# Fitting a nanobody to a cupin's loops

A protein surface made mostly of loops poses an awkward chemical problem: a binder has to cover its greasy side chains without stranding the polar groups between them. Here the target is a bacterial quercetin dioxygenase-like cupin family protein, and the site mixes leucines with a histidine, charged residues and exposed backbone. Nothing was tested at the bench, so all structures and effects on binding are model predictions.

Target: MTQPTIIRKHLLTATLGARQVTSVEIKEITFDSGQKAGLHLHPCPVTGYIVAGTAIMQIAGQEPLILKTGDAFYEPADTHIIEFSNYSAAEPMTFIAFYLLNGDQELIKML

Starting nanobody: EVQLVESGGGLVQAGGSLRLSCVASGIDLGIKVMAWYRQPPGNERDWVATIGRTTIVYADSVKGRFTVSRDNAKNTLYLQMNSLEPEDTATYYCWDVLKNIWGQGTLVTVSS

The predicted pose of the binder on its target:
Amino acid sequence: MTQPTIIRKHLLTATLGARQVTSVEIKEITFDSGQKAGLHLHPCPVTGYIVAGTAIMQIAGQEPLILKTGDAFYEPADTHIIEFSNYSAAEPMTFIAFYLLNGDQELIKML
Amino acid sequence: EVQLVESGGGLVQAGGSLRLSCVASGIDLGIKVMAWYRQPPGNERDWVATIGRTTIVYADSVKGRFTVSRDNAKNTLYLQMNSLEPEDTATYYCWDVLKNIWGQGTLVTVSS
Repeated sequence: MTQPTIIRKHLLTATLGARQVTSVEIKEITFDSGQKAGLHLHPCPVTGYIVAGTAIMQIAGQEPLILKTGDAFYEPADTHIIEFSNYSAAEPMTFIAFYLLNGDQELIKML
Repeated sequence: EVQLVESGGGLVQAGGSLRLSCVASGIDLGIKVMAWYRQPPGNERDWVATIGRTTIVYADSVKGRFTVSRDNAKNTLYLQMNSLEPEDTATYYCWDVLKNIWGQGTLVTVSS
């Protein structure tokens, strides 16, 4: 009988630089089929994880990324996000967002 | 062809002011989301400010010193820079965020 081992799968490293972080706010967010976040920017760095479904994310000036269940993602501070939406027409998409805050920063600025 | 052309850069003493212009051709600025970026010598481009449909947002390092505006009659985006510091020395670019179109840049040098 073999003993189970702890598996540590690397998903993402978000390099924050010299940024100060004083708190982390965590939100579970669900998009119904066809729901989207419009053009926005985060004053704080955001990391996240796709719990269910499939998302499409596009950082301005970059190619779109398809994020599947189990994928992690990173939205750097002060970066324009063209799209973050549910890629599926048929099922919901759920993700966890981790907002890495300095003081009383806002979570999101819609543009 | 769409072009963005920045101007108004130059040499200025610390504490001084400059107004940068970004003239658009081939597109109407309208209510487009436009941004100012700067690239200090030897460094990556840094976000300065964004003017959206109804909002204007600034990087923390320039809040209270820099102001973005636009004049649609002249199809021009402006960056008013006050209380300039040597750390503001950079090439300044305007950017059409959605179309991913950059200007050629205008150099601002702030001497101590």

Numbering runs sequentially along each chain, not by an antibody scheme. Initially, the binder's Tyr37, Trp47, Thr50, Trp95 and Val97 surround the target's His80, while its Val33, Val57 and Leu98 meet the target's Leu39, Leu111 and Ile82, respectively. All replacements are in the binder. Each variant is built from and compared with the best design so far, called the reference.

## Threonine 50 to serine, asparagine 100 to alanine

This pair is predicted to destabilize the complex strongly, and no reliable pose emerges. In the reference, CDR2's Thr50 hydrogen-bonds to the target's His80 and rests against its Leu111, while CDR3's Asn100 meets target Gly61. Serine keeps the hydroxyl but lacks the methyl, so lost packing at either position could be responsible.

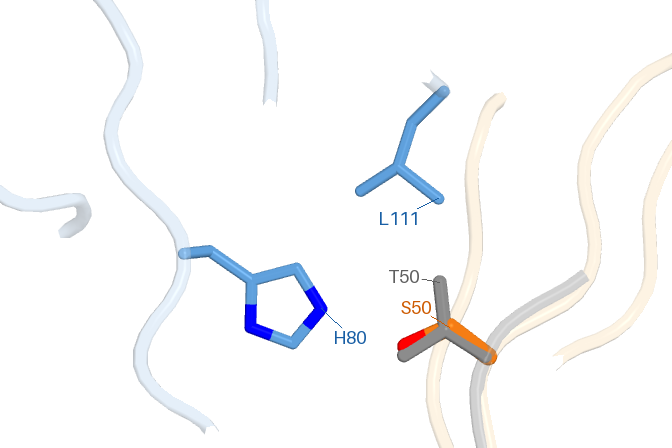
Threonine 50 to serine, overlaid on the reference pose near His80 and Leu111, with the old side chain gray, the new orange and target residues blue. Only one of the repeated predictions is pictured each time, with dashes for its possible hydrogen bonds; the text follows the consensus of the predictions, so the two can differ.

## Valine 33 to asparagine, arginine 53 to phenylalanine, threonine 55 to serine, asparagine 100 to glutamine

Together these are predicted to destabilize the complex severely. Asn33 puts an amide where CDR1 offered a hydrocarbon to the target's Leu39, plausibly a poor match. Binder residues 53 and 55 only grazed the target's C-terminus, and Gln100 lengthens the side chain beside target Gly61. Without a dependable pose, the four cannot be separated.

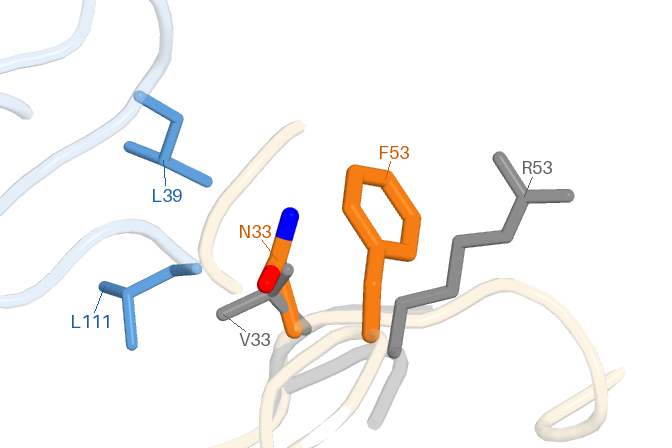
Arginine 53 to phenylalanine and valine 33 to asparagine, overlaid on the reference pose near target Leu39 and Leu111.

## Threonine 50 to proline, arginine 53 to tyrosine

Strong destabilization is predicted, with the docking left uncertain. Proline has no hydroxyl for the target's His80 and may distort the binder's strand. Tyr53 replaces only a glancing contact with target Leu111, making position 50 the likelier cause.

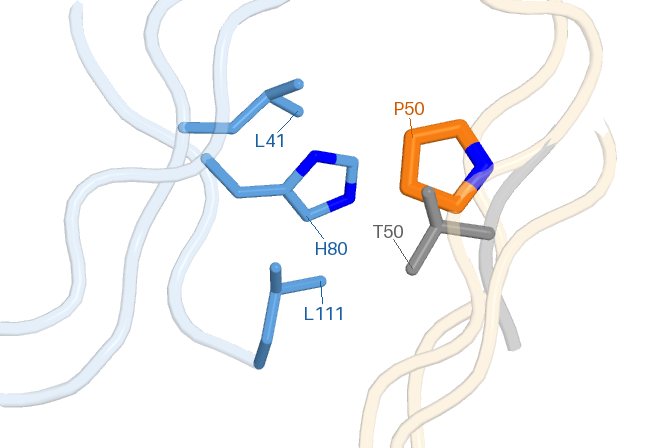
Threonine 50 to proline, overlaid on the reference pose among target Leu41, His80 and Leu111.

## Threonine 55 to leucine, valine 57 to phenylalanine

These CDR2 replacements are expected to destabilize the complex greatly. Thr55 skimmed the target's Met110 and Leu111, and Val57 sat against its Lys109 and Leu111. More hydrocarbon looks suitable here, but the ring may simply not fit; no trustworthy pose is available to check.

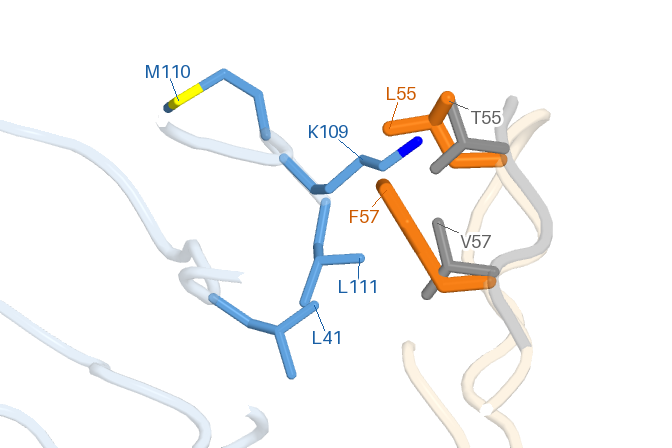
Valine 57 to phenylalanine and threonine 55 to leucine, overlaid on the reference pose near target Leu41 and Lys109 to Leu111.

## Threonine 50 to histidine, leucine 98 to lysine, asparagine 100 to serine

The model predicts a much less stable complex and cannot place the binder reliably. His50 may crowd the target's His80, Lys98 brings charge to a hydrophobic contact with its Ile82, and Ser100 shortens the reach toward its Gly61.

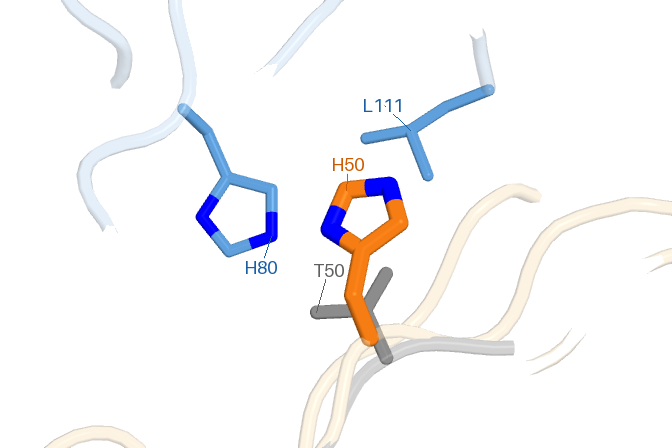
Threonine 50 to histidine, overlaid on the reference pose beside target His80 and Leu111.

## Aspartate 28 to isoleucine, threonine 55 to arginine

This variant is predicted to stabilize the complex and becomes the reference. The contacts do not explain why. Position 28 in CDR1 has no lasting contact with either side chain, and Arg55, like the threonine, only brushes the target's Met110 and Leu111.

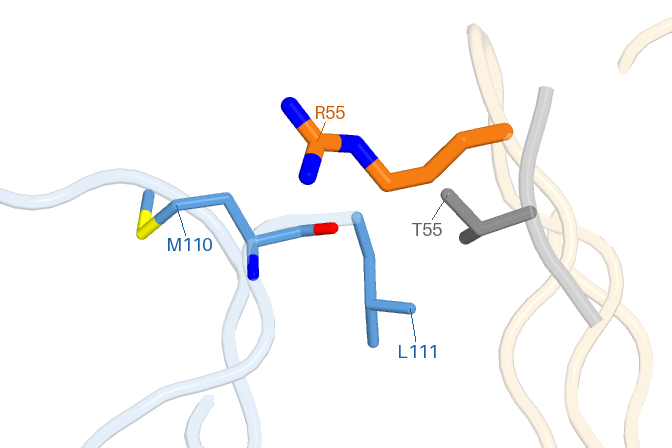
Threonine 55 to arginine beside target Met110 and Leu111.

## Threonine 50 to glutamate, valine 57 to leucine

The pair is predicted to destabilize the complex sharply, leaving no credible pose. Glutamate can accept hydrogen bonds, but its length and charge probably suit the space between the target's His80 and Leu111 poorly. Leu57 also reshapes the adjoining contact with target Lys109 and Leu111.

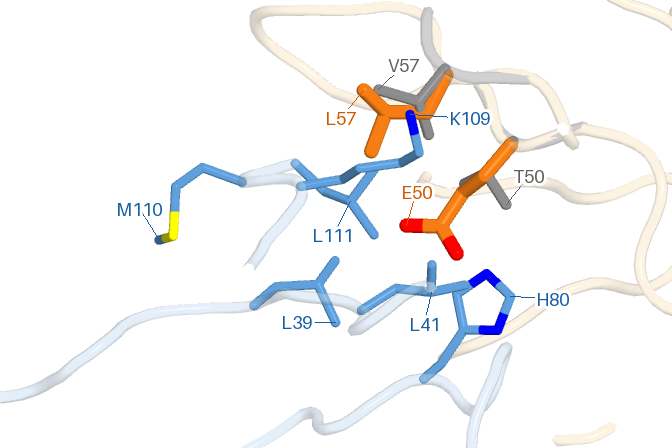
Threonine 50 to glutamate and valine 57 to leucine, overlaid on the reference pose near target Leu39, His80 and Leu111.

## Threonine 50 to lysine, tyrosine 58 to tryptophan, tryptophan 95 to proline

A large loss of stability is predicted, and the binder's placement is unresolved. Two contacts with the target's His80 are altered at once: Lys50 replaces the hydroxyl, and Pro95 removes a CDR3 indole that also covered target Ala60. Tyr58 only grazed target Lys109, so its replacement seems less suspect.

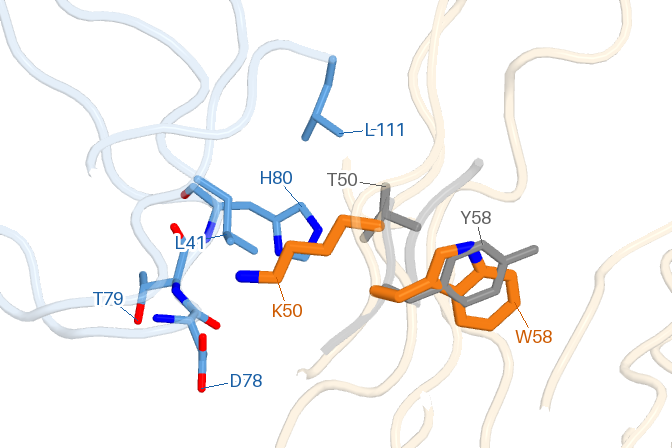
Threonine 50 to lysine and tyrosine 58 to tryptophan, overlaid on the reference pose near target Asp78, His80 and Leu111.

## Isoleucine 31 to aspartate, arginine 53 to lysine, leucine 98 to tyrosine

These three are predicted to stabilize the complex, and all are carried forward. Tyr98 keeps the leucine's contact with the target's Ile82, using a broader face. Position 31 stays off the interface, and Lys53 gives up a main-chain hydrogen bond that Arg53 made to target Leu111 in the reference.

The binder's unchanged Asp60 gains a salt bridge to target Lys109, though it also approaches the like-charged target Glu106. A small shift in docking may contribute, but no single replacement can be credited.

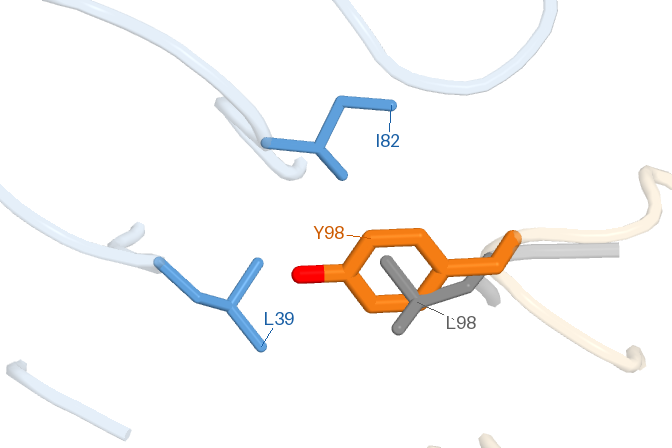
Leucine 98 to tyrosine near target Leu39 and Ile82.

## Glycine 30 to serine, lysine 32 to glutamate, valine 33 to alanine, glycine 52 to tyrosine

The set is predicted to stabilize the complex and gives the new reference. Gly52 hardly reached the target's Leu111, whereas Tyr52 lies against both that residue and target Leu39. Ala33 largely withdraws from Leu39, perhaps making room for the ring. Positions 30 and 32 make no persistent contact before or after. Covering two leucines with one ring is an attractive explanation, although it is not isolated here.

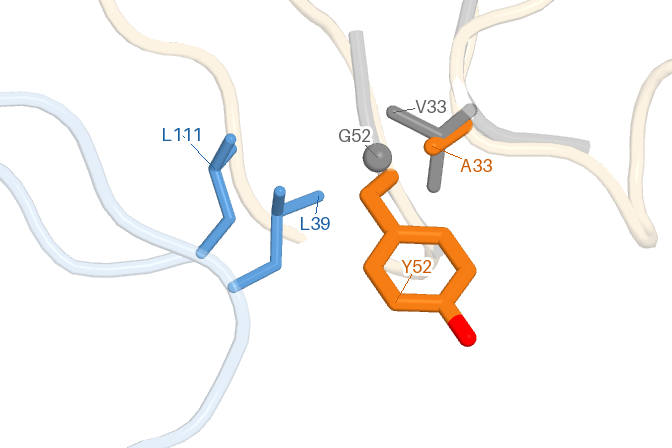
Glycine 52 to tyrosine and valine 33 to alanine beside target Leu39 and Leu111.

## Alanine 35 to threonine, threonine 50 to isoleucine, tyrosine 52 to tryptophan, tyrosine 98 to leucine

This combination is predicted to destabilize the complex heavily, with no convincing pose. Ile50 keeps threonine's branching but cannot hydrogen-bond to the target's His80. Thr35 adds bulk near that histidine, Trp52 enlarges the ring between the target's leucines, and Leu98 restores the original partner of target Ile82. Crowding and the missing hydroxyl are both plausible causes.

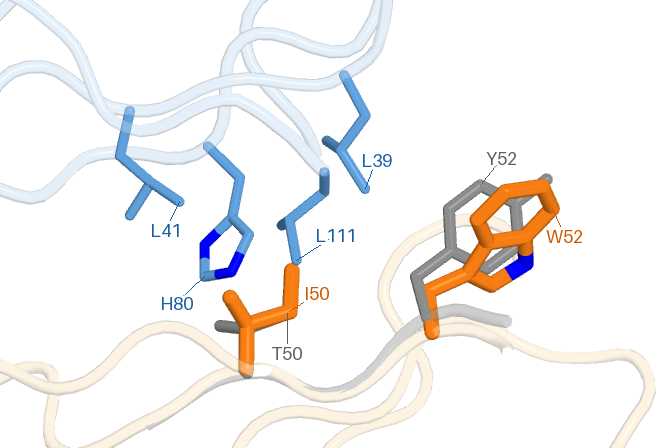
Tyrosine 52 to tryptophan and threonine 50 to isoleucine, overlaid on the reference pose near target Leu39, His80 and Leu111.

## Isoleucine 56 to valine, valine 57 to proline, tryptophan 95 to tyrosine

Here the complex is predicted to be far less stable. Pro57 still meets the target's Lys109 and Leu111, but Val56 loses a faint contact with Leu111, and Tyr95 only skims target Ala60, Gly61 and His80. The binder's Trp47 and Thr50 stop packing against His80, and Arg55 loses a hydrogen bond that the reference makes to the target's Met110 backbone.

New contacts, including a hydrogen bond from binder Tyr37 to the target's Asp78 backbone, apparently do not compensate. Binder Asp46 also comes close to that like-charged aspartate.

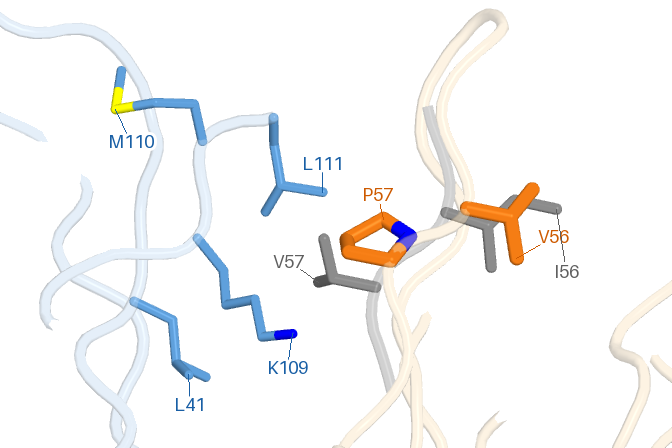
Valine 57 to proline and isoleucine 56 to valine near target Leu41 and Lys109 to Leu111.

## Tyrosine 52 to isoleucine, tryptophan 95 to phenylalanine

These are predicted to destabilize the complex, though less drastically. Ile52 keeps the target's Leu111 but loses its Leu39, and Phe95 makes only light contact with its Ala60 and His80. As with Tyr95, the binder's Trp47 and Thr50 lose their packing against His80, suggesting that the large indole helps seat the whole cluster.

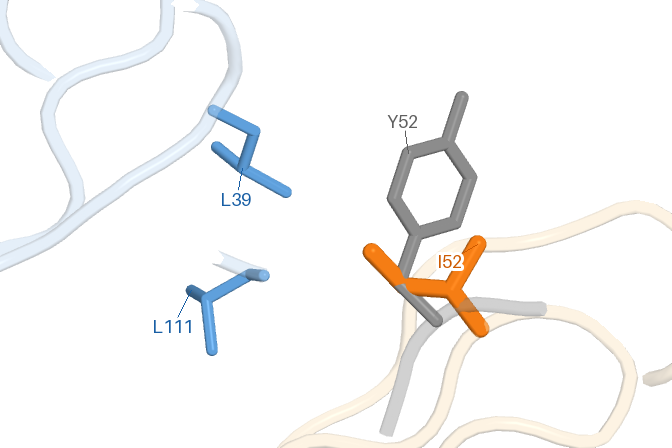
Tyrosine 52 to isoleucine near target Leu39 and Leu111.

## Valine 57 to leucine, tyrosine 58 to tryptophan, tyrosine 98 to phenylalanine

The model expects this variant to destabilize the complex, for reasons the contacts leave unclear. Leu57 still meets the target's Lys109 and Leu111, Trp58 preserves a backbone hydrogen bond to Lys109, and Phe98 keeps target Ile82 while adding Leu39. Binder Trp47 does lose contact with Lys109, perhaps because its neighbors are bulkier.

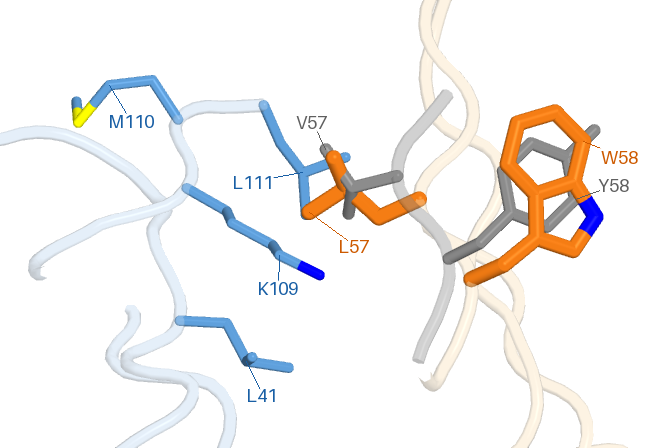
Valine 57 to leucine and tyrosine 58 to tryptophan near target Leu41 and Lys109 to Leu111.

## Tyrosine 52 to valine, arginine 55 to isoleucine

Marked destabilization is predicted. Val52 scarcely reaches the target's Leu39 and Leu111. Ile55 retains the contact with Leu111 but loses arginine's hydrogen bond to the target's Met110 backbone. The binder's Tyr58 also loses its backbone bond to target Lys109, so CDR2's hold on the target's tail seems to loosen as a whole.

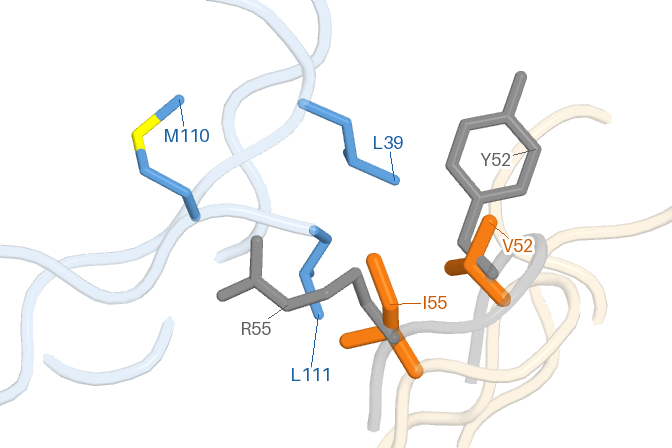
Arginine 55 to isoleucine and tyrosine 52 to valine near target Leu39, Met110 and Leu111.

## Valine 57 to asparagine, tyrosine 98 to asparagine

The two amides are predicted to destabilize the complex profoundly, and no reliable pose remains. The old side chains covered the target's Lys109, Leu111 and Ile82. Asparagine there would probably shed water without finding enough hydrogen bonds in return.

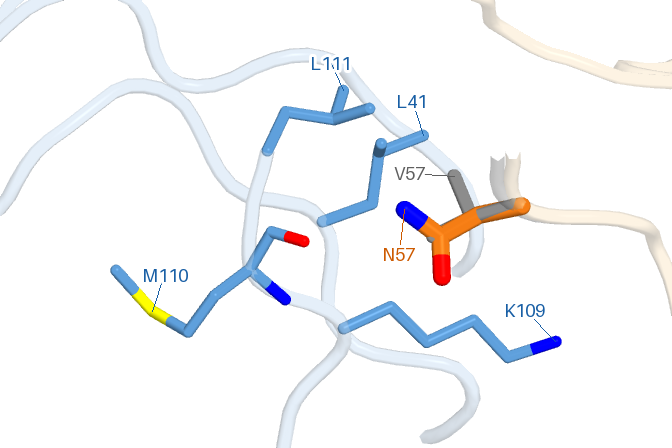
Valine 57 to asparagine, overlaid on the reference pose near target Leu41 and Lys109 to Leu111.

## Alanine 33 to valine, tyrosine 98 to tryptophan

This pair is predicted to destabilize the complex substantially. Val33 regains the target's Leu39, but binder Tyr52 loses it, suggesting that the two compete for space. Trp98, despite its size, makes less contact with target Ile82 than tyrosine does.

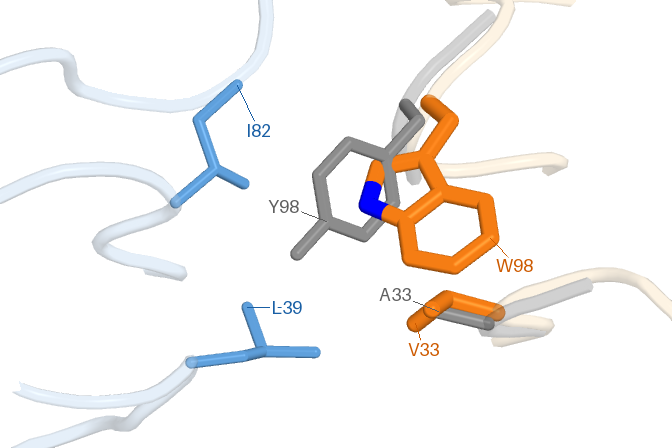
Tyrosine 98 to tryptophan and alanine 33 to valine near target Leu39 and Ile82.

## What this target wants from a binder

The best design is the reference that introduced Tyr52. It also carries Ile28, Ser30, Asp31, Glu32, Ala33, Lys53, Arg55 and Tyr98, and is predicted to form a much more stable complex than the start, with a confidently modelled interface.

Final nanobody: EVQLVESGGGLVQAGGSLRLSCVASGIILSDEAMAWYRQPPGNERDWVATIYKTRIVYADSVKGRFTVSRDNAKNTLYLQMNSLEPEDTATYYCWDVYKNIWGQGTLVTVSS

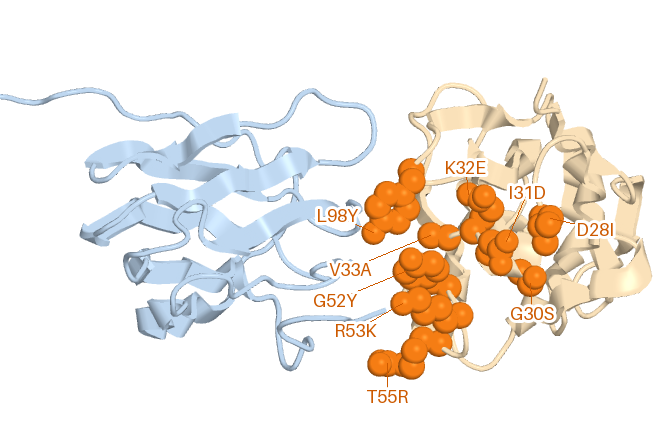
The final complex, with the target pale blue, the binder pale orange and side chains that differ from the start as orange spheres.

Since replacements always came in groups, the preferences at individual positions are inferences. Around the target's His80, the predictions favor hydrogen bonds from the binder's Tyr37 and Thr50, enclosed by Trp47, Trp95 and Val97. Every variant that replaces Thr50 loses a reliable pose.

They also favor tyrosine at binder position 52 across the target's Leu39 and Leu111, with a small alanine at 33, and tyrosine at 98 against target Ile82. Along the target's tail, the preferred binder has a compact valine at 57, Arg55 bonding to the Met110 backbone, and Tyr58 and Asp60 engaging Lys109.

The changes to avoid, on these predictions, are smaller rings at 95, aliphatic substitutes for Tyr52, amides or charges on the hydrophobic contacts, and extra bulk at 57 or beyond tyrosine at 52 and 98.